The target is the Transposase IS110-like N-terminal domain-containing protein from Bacteroides.

Target sequence: MRIVCGLDVHKDSVFVCILNEKGEKFEAKYGVLTPELEELHQLLLTHEVKEVTMESTSIYWYPIWRILSDIECLKLVNPLLHQAASRQKK

Starting nanobody, numbered sequentially along the chain: QVQLQESGGGSVQAGGSLRLSCVASGSTSGILAMDWYRQAPGKQRELVAGIAIGGVTIYGDFVKGRFTISRDNAKNTVYLQMDSLKPEDTAVYYCAAAWQDEDGKLKIYWGHGTQVTVSS

Here is the predicted structure of the unmutated complex.
């Protein structure tokens, strides 16, 4: 089963959406301090997420990338238009 | 493709200093950040410092102000100034680069490592 995750990264928070092929969705919000990002990492491991797309303003993706460096497919997209979760609806 | 080459490792007495360098070559326009990691025998690899495009830096908690990362964009080179060295800092230090391909996928490239040994 393909499981994809979108991250919407802001200065002080990260919004998470995990979707599977059946349309089942899990959403969460984390802060950006290291303990909370470690919880985010464990969440992704628990859900066996292998594909993550981040949308970020400025450089706020950087600490998240460090925590998630073991993710097989991690992408960073321009924050201009859409959160990564909206890619699933097409 | 990115290749990373570390240099500047060696042996030093406790309280001493070393400066590590990492030179990037290849498709360097895709580099978003460059980092230093270290690994001592029998231990997990840990982040020492990192510097991103735009100059934002981060440090591992154990650094406590003793190390400074900097970048020379003209030379595609990142430096790690290591001061007040302790025997616990003994490890192989690895340079790493966060790189983004044309599809937006992030990849990491690793150097070969340089040995740092701190004697009491």
């Amino acid at each position: 089963m393909r499981i994809v995750c979108g991250l919407d990264v802001h200065k002080d928070s990260v919004f998470v959406c995990i979707l599977n092929e059946k349309g089942e969705k899990f959403e969460a919000k984390y802060g950006v301090l290291t303990p909370e990002l470690e919880e985010l990492h464990q969440l992704l491991l628990t859900h066996e997420v292998k594909e993550v797309t981040m949308e970020s303003t400025s450089i706020y993706w950087y600490p998240i990338w460090r925590i998630l460096s073991d993710i097989e497919c991690l992408k960073l997209v321009n924050p201009l238009l859409h959160q990564a979760a909206s890619r699933q609806k097409k | 493709q990115v290749q990373l080459q570390e240099s500047g490792g060696g042996s030093v007495q406790a309280g001493g200093s070393l400066r590590l360098s990492c030179v990037a070559s290849g498709s360097t326009s895709g580099i978003l950040a460059m980092d230093w990691y270290r690994q001592a025998p029998g231990k997990q690899r840990e982040l020492v410092a990192g510097i991103a495009i735009g100059g934002v830096t981060i440090y591992g908690d154990f650094v406590k102000g003793r190390f400074t990362i900097s970048r020379d964009n003209a030379k595609n080179t990142v430096y790690l100034q290591m001061d007040s060295l302790k025997p616990e800092d003994t490890a192989v230090y690895y340079c790493a680069a966060a790189w983004q391909d044309e599809d937006g996928k992030l990849k990491i490239y690793w150097g070969h490592g340089t040995q740092v040994t701190v004697s009491s």

All structures and binding outcomes described here are computed predictions, not measurements.

## Step 1: L106->Y

Binder L106, in CDR3, rests against target W65, L74 and L76, and its backbone hydrogen-bonds to that of L74. As long as L106->Y is included, the binder is predicted to underperform the starting design. The variant has no reliably modelled pose, so its contacts are unknown. Tyrosine may be too bulky or too polar for this hydrophobic patch, and leucine stays.

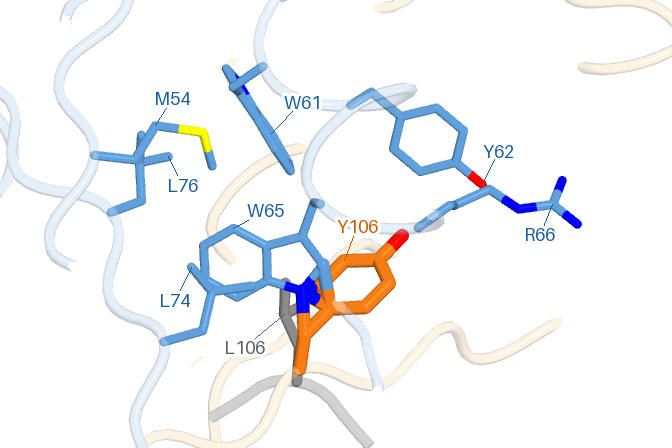
L106->Y, with the old side chain in gray, the new one in orange and target residues, including W65, L74 and L76, in blue. Only one of the repeated predictions is pictured each time, with dashes for its possible hydrogen bonds; the text counts only contacts that most of the models share.

## Step 2: D35->G

In CDR1, binder D35 forms a hydrogen bond with target Y62 and a salt bridge with target R66. With D35->G, predicted binding moves downward, and no dependable pose emerges. Glycine has no side chain to make either polar interaction, which probably explains the decline. Aspartate is kept.

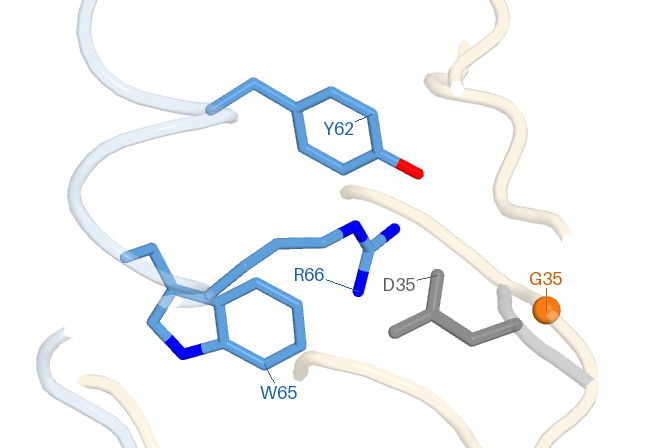
D35->G beside target Y62, W65 and R66, with the variant laid onto the earlier pose.

## Step 3: A52->W

Binder A52, in CDR2, sets its methyl group against target Y62. The substitution A52->W weakens predicted affinity and is dropped. The complex cannot be modelled with confidence, but a plausible reading is that the large, rigid indole does not fit beside the target's ring.

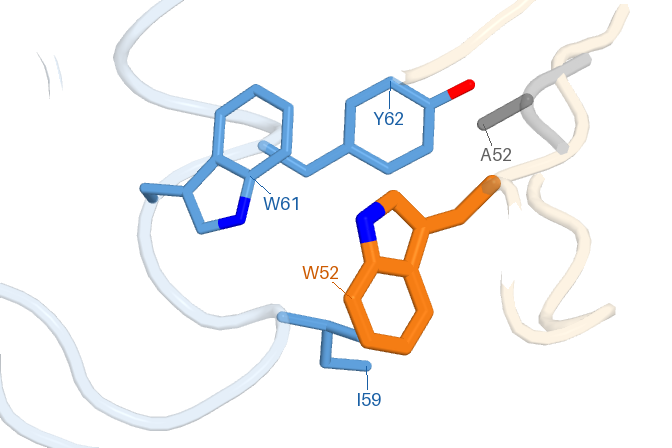
A52->W near target I59, W61 and Y62.

## Step 4: I108->L

The substitution I108->L is made in CDR3, where the binder's isoleucine lies against target W65. The predicted outcome for binding is essentially no change. Leucine touches the same tryptophan, suggesting that these isomers offer it much the same hydrophobic surface. The starting design remains the best design so far.

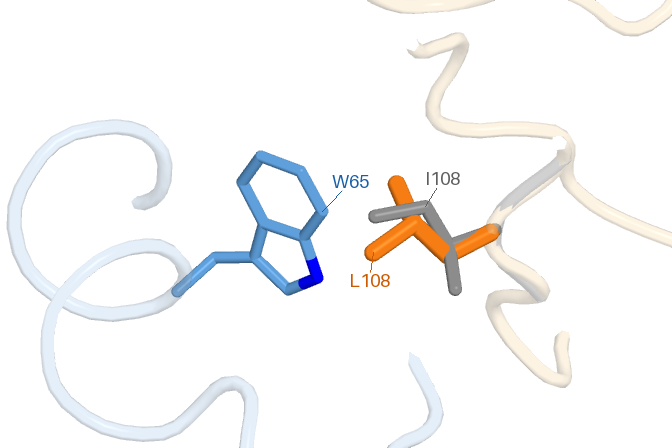
I108->L at target W65, with the old binder laid onto the new pose.

## Step 5: D35->V

D35->V puts a branched hydrocarbon in place of the binder carboxylate that engages target Y62 and R66. For the modelled complex, this is an affinity-reducing substitution, and it is set aside. The variant's pose is uncertain. Since valine and glycine both fall short, the position seems to need aspartate's polar chemistry more than simple bulk.

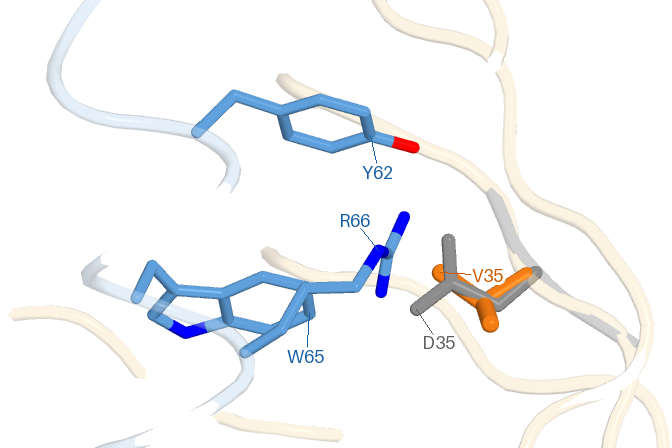
D35->V superimposed on the earlier pose, with target Y62, W65 and R66.

## Step 6: L32->F

Binder L32, in CDR1, leans on target W61. If L32->F is introduced, binding is expected to suffer. There is no trustworthy pose to show why. Phenylalanine is also hydrophobic, but its broad, flat ring may not settle where the smaller leucine does. L32 is retained.

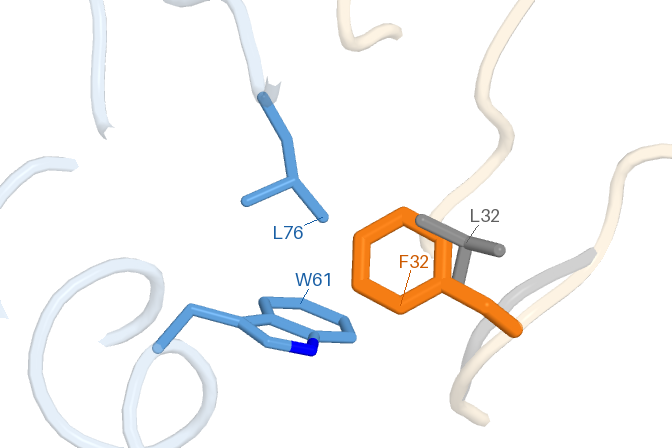
L32->F near target W61 and L76, with the variant placed on the earlier pose.

## Step 7: G50->E

Binder G50, in CDR2, only grazes target Y62. With G50->E included, the binder is predicted to fall behind the best design so far, and its placement on the target becomes unclear. Glutamate may force both bulk and charge into a space with little room for either. Glycine stays.

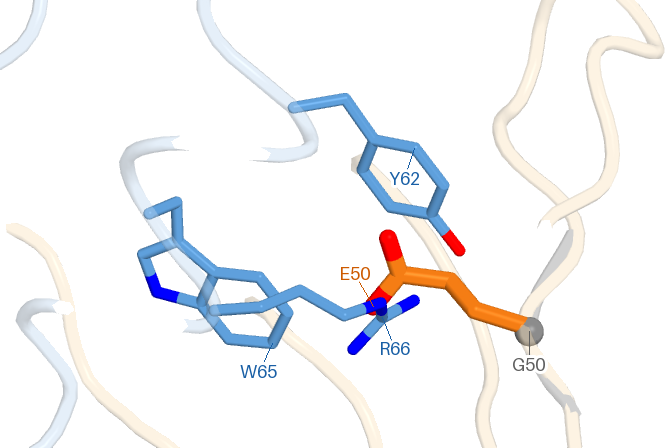
G50->E overlaid on the earlier pose, alongside target Y62, W65 and R66.

## Step 8: G104->Y

Binder G104, in CDR3, meets target L76 through a hydrogen bond between their backbones. With G104->Y, the direction of predicted binding is upward. Tyrosine preserves that bond and lays its ring against target H82, while binder L32 gains a contact with target L81. The benefit probably comes from covering target surface that glycine cannot reach. This variant becomes the best design so far.

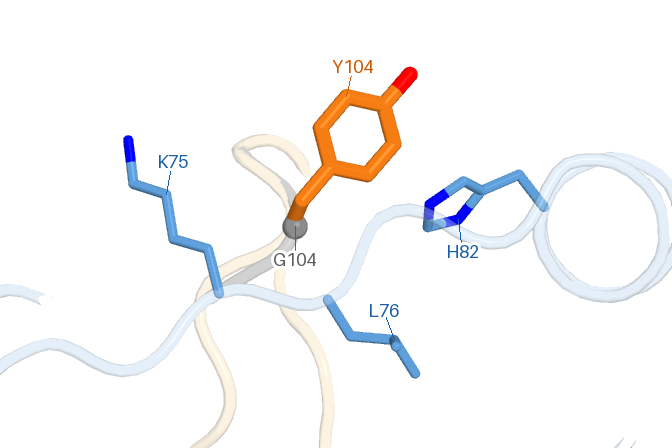
G104->Y with target K75, L76 and H82, the old binder laid onto the new pose.

## Step 9: A52->I

On the design carrying Y104, A52->I enlarges the binder alanine that touches target Y62. The substitution greatly improves predicted affinity. Isoleucine contacts both I59 and Y62 of the target, and binder D35 now also nestles against Y62.

Compare this with tryptophan at the same position. A medium-sized, branched side chain appears to fill a hydrophobic gap that alanine leaves open and tryptophan overfills, so one unfavorable large residue need not mean that a position must stay small. I52 is carried forward with Y104.

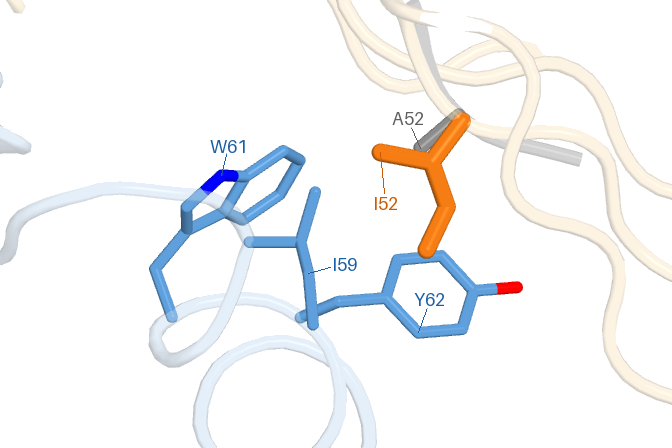
A52->I among target I59, W61 and Y62.

## Step 10: Y104->F

Y104->F removes the hydroxyl from the binder tyrosine that contacts target H82 and bonds, backbone to backbone, with target L76. The computed outcome is about the same binding. Phenylalanine keeps the backbone bond but loses the H82 contact, a hint that this contact alone may not explain the advantage over glycine. Y104 stays.

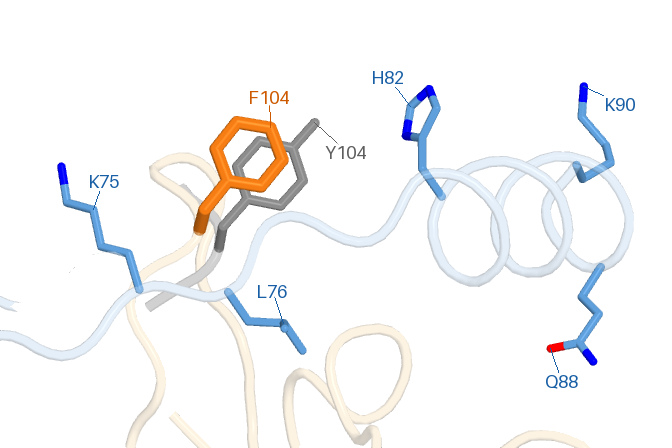
Y104->F with target residues including K75, L76 and H82.

## Step 11: I108->R

I108->R exchanges the binder isoleucine resting on target W65 for a long, positively charged residue. In the modelled complex, this is an affinity-enhancing substitution. Arginine lies against target W65 and S69 and hydrogen-bonds to the backbone of both. Its hydrocarbon stem likely stands in for isoleucine, while its guanidinium tip donates hydrogen bonds to carbonyl oxygens. R108 joins I52 and Y104 in the best design so far.

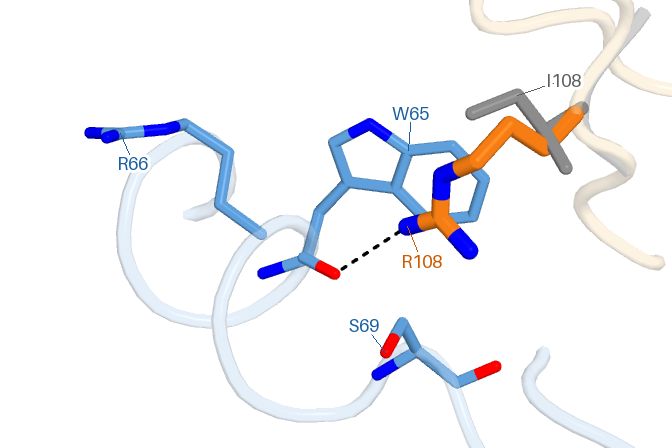
I108->R beside target W65, R66 and S69.

## Step 12: L106->I

Binder L106 sits among target W65, L74 and L76 and pairs with the L74 backbone. If L106->I is introduced, the predicted verdict is a large impairment of binding. Isoleucine keeps the backbone bond and still touches W65 and L76, but no longer fits against L74. Binder R108 also loses its hydrogen bonds to target W65 and S69, along with its packing against S69.

Moving the branch point closer to the backbone seems to spoil the local fit and unsettle the neighboring part of CDR3. Leucine is kept.

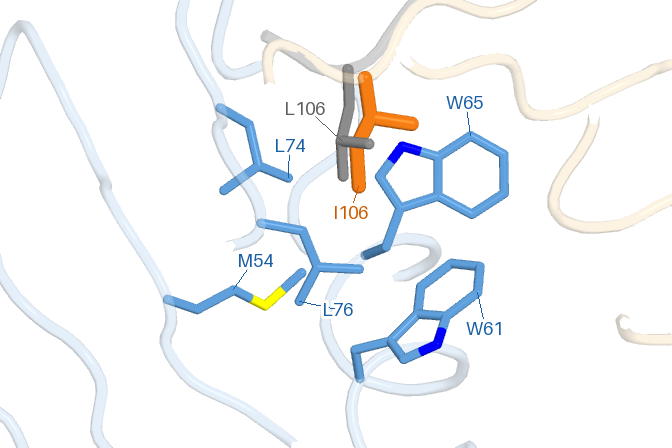
L106->I surrounded by target M54, W61, W65, L74 and L76.

## Step 13: Q100->D

Binder Q100, in CDR3, hydrogen-bonds to the backbone of target L76. As long as it carries Q100->D, the binder is expected to trail the best design so far by a wide margin. Aspartate makes no lasting contact with the target, and binder R108 loses its bond to the backbone of target S69. The likely cause is that aspartate is shorter and, unlike glutamine's amide, its carboxylate cannot donate a hydrogen bond. Q100 remains.

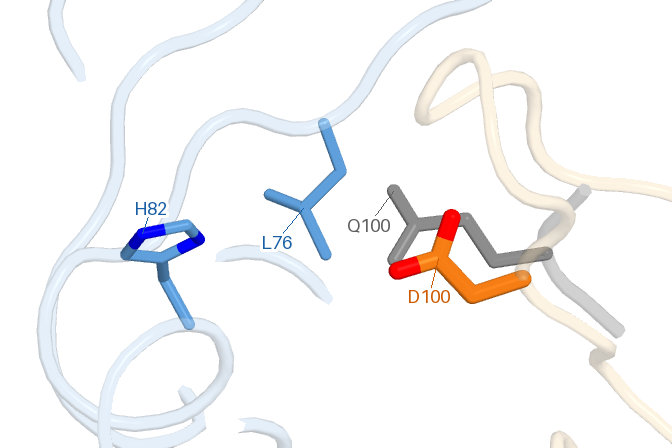
Q100->D near target L76 and H82.

## Step 14: Y104->F

Y104->F is now applied to the design containing R108, where the binder's tyrosine still touches target H82 and pairs with the backbone of target L76. Predicted binding shows no clear movement either way. This time phenylalanine keeps both interactions. The two comparisons together suggest that the hydroxyl contributes little, and tyrosine stays in place.

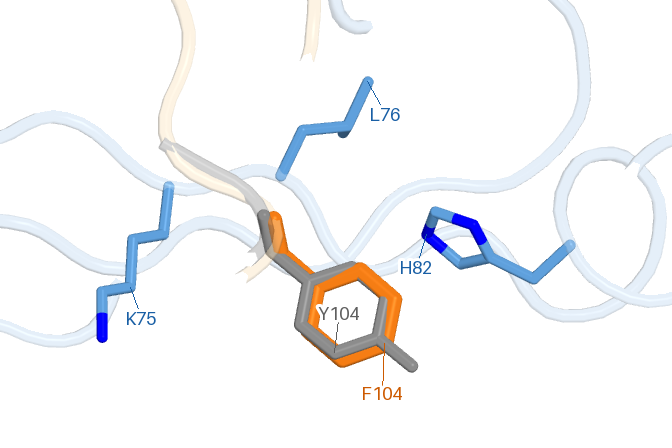
Y104->F next to target K75, L76 and H82.

## Step 15: R108->T

Binder R108 lies along target W65 and S69 and bonds to their backbones. Shortening it with R108->T lowers predicted affinity. Threonine touches W65 and hydrogen-bonds to it, and binder D35 gains a contact with that tryptophan too, but the interactions with S69 disappear. The new contacts apparently do not make up for arginine's reach, and R108 is retained.

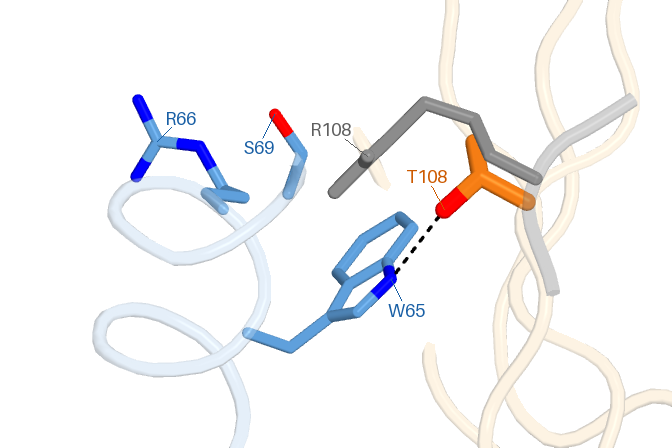
R108->T with target W65, R66 and S69.

## Step 16: I58->V

The binder receives I58->V in CDR2, trimming a side chain that rests on target Y62. The predicted result is little or no change in binding. Valine still reaches Y62, so isoleucine's extra carbon seems to matter little here. The best design so far keeps I58.

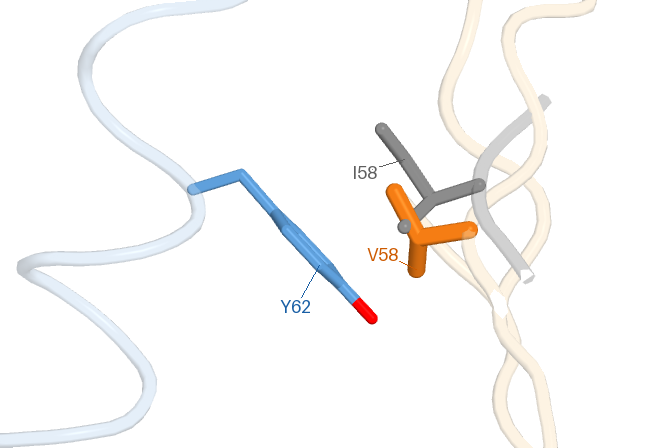
I58->V beside target Y62.

## Step 17: R108->M

R108->M puts a long, uncharged side chain in place of the binder arginine that engages target W65 and S69. For the computed complex, this is an affinity-reducing substitution. Methionine still lies on W65 but makes neither bond to the target backbone, while binder K105 gains a hydrogen bond to the backbone of target E72. Length and hydrophobic contact seem insufficient to match arginine without its hydrogen-bonding tip. R108 stays.

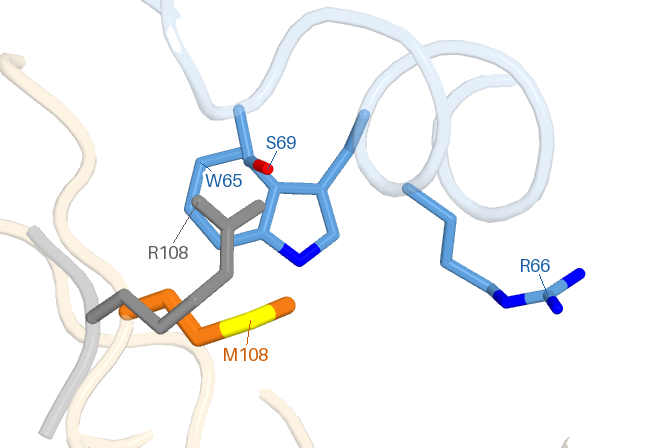
R108->M near target W65, R66 and S69.

## Step 18: G50->N

Binder G50 makes only glancing contact with target Y62. If G50->N is introduced, binding is predicted to decline sharply. Asparagine presses against Y62 and hydrogen-bonds to it, yet binder R108 loses its bond to the backbone of target S69.

These contacts do not fully explain so large a drop. Because glutamate is also unfavorable here, added bulk may shift how the binder sits on the target, at a cost greater than any local gain. Glycine is kept.

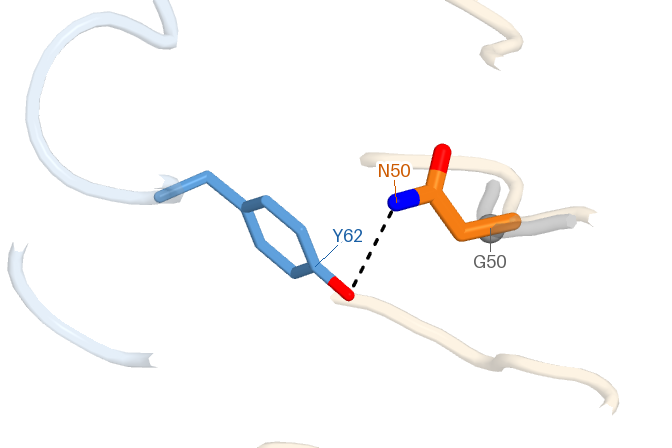
G50->N at target Y62.

## The resulting design

The best design overall carries A52->I/G104->Y/I108->R. It is predicted to bind far better than the starting design, and its interface is modelled with confidence.

Final sequence: QVQLQESGGGSVQAGGSLRLSCVASGSTSGILAMDWYRQAPGKQRELVAGIIIGGVTIYGDFVKGRFTISRDNAKNTVYLQMDSLKPEDTAVYYCAAAWQDEDYKLKRYWGHGTQVTVSS

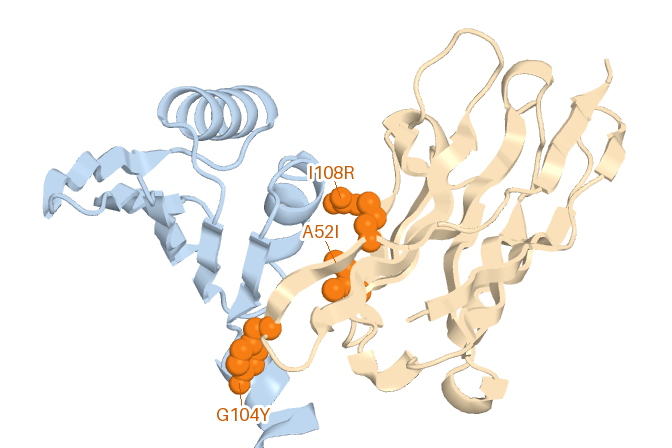
The whole complex, with the target in pale blue, the binder in pale orange and the side chains from A52->I/G104->Y/I108->R as orange spheres.

## What this target wants from a binder

Around target Y62, the predictions favor a close fit from modestly sized side chains. Binder A33, I52 and I58 all contact this tyrosine, with isoleucine at 52 also reaching target I59 and valine serving about equally well at 58. Aspartate is preferred at binder position 35, where it hydrogen-bonds to Y62, although its initial salt bridge to target R66 is absent from the final model. Binder L47 rests against R66, and binder L32 and A98 cover target W61.

Along CDR3, the predictions favor hydrophobic packing combined with hydrogen bonds to the target's backbone. That means glutamine at 100 to reach target L76, an aromatic ring at 104 near target H82, and leucine at 106 among target W65, L74 and L76. At 108, arginine does best of the residues tried, probably because it both covers target W65 and bonds to the backbone there and at target S69.

The predictions argue against large aromatics at binder positions 32, 52 and 106, against glutamate or asparagine in place of G50, and against removing the carboxylate of D35. They also disfavor aspartate at 100 and isoleucine at 106, where seemingly modest changes in reach, charge or branching carry a large cost in modelled binding.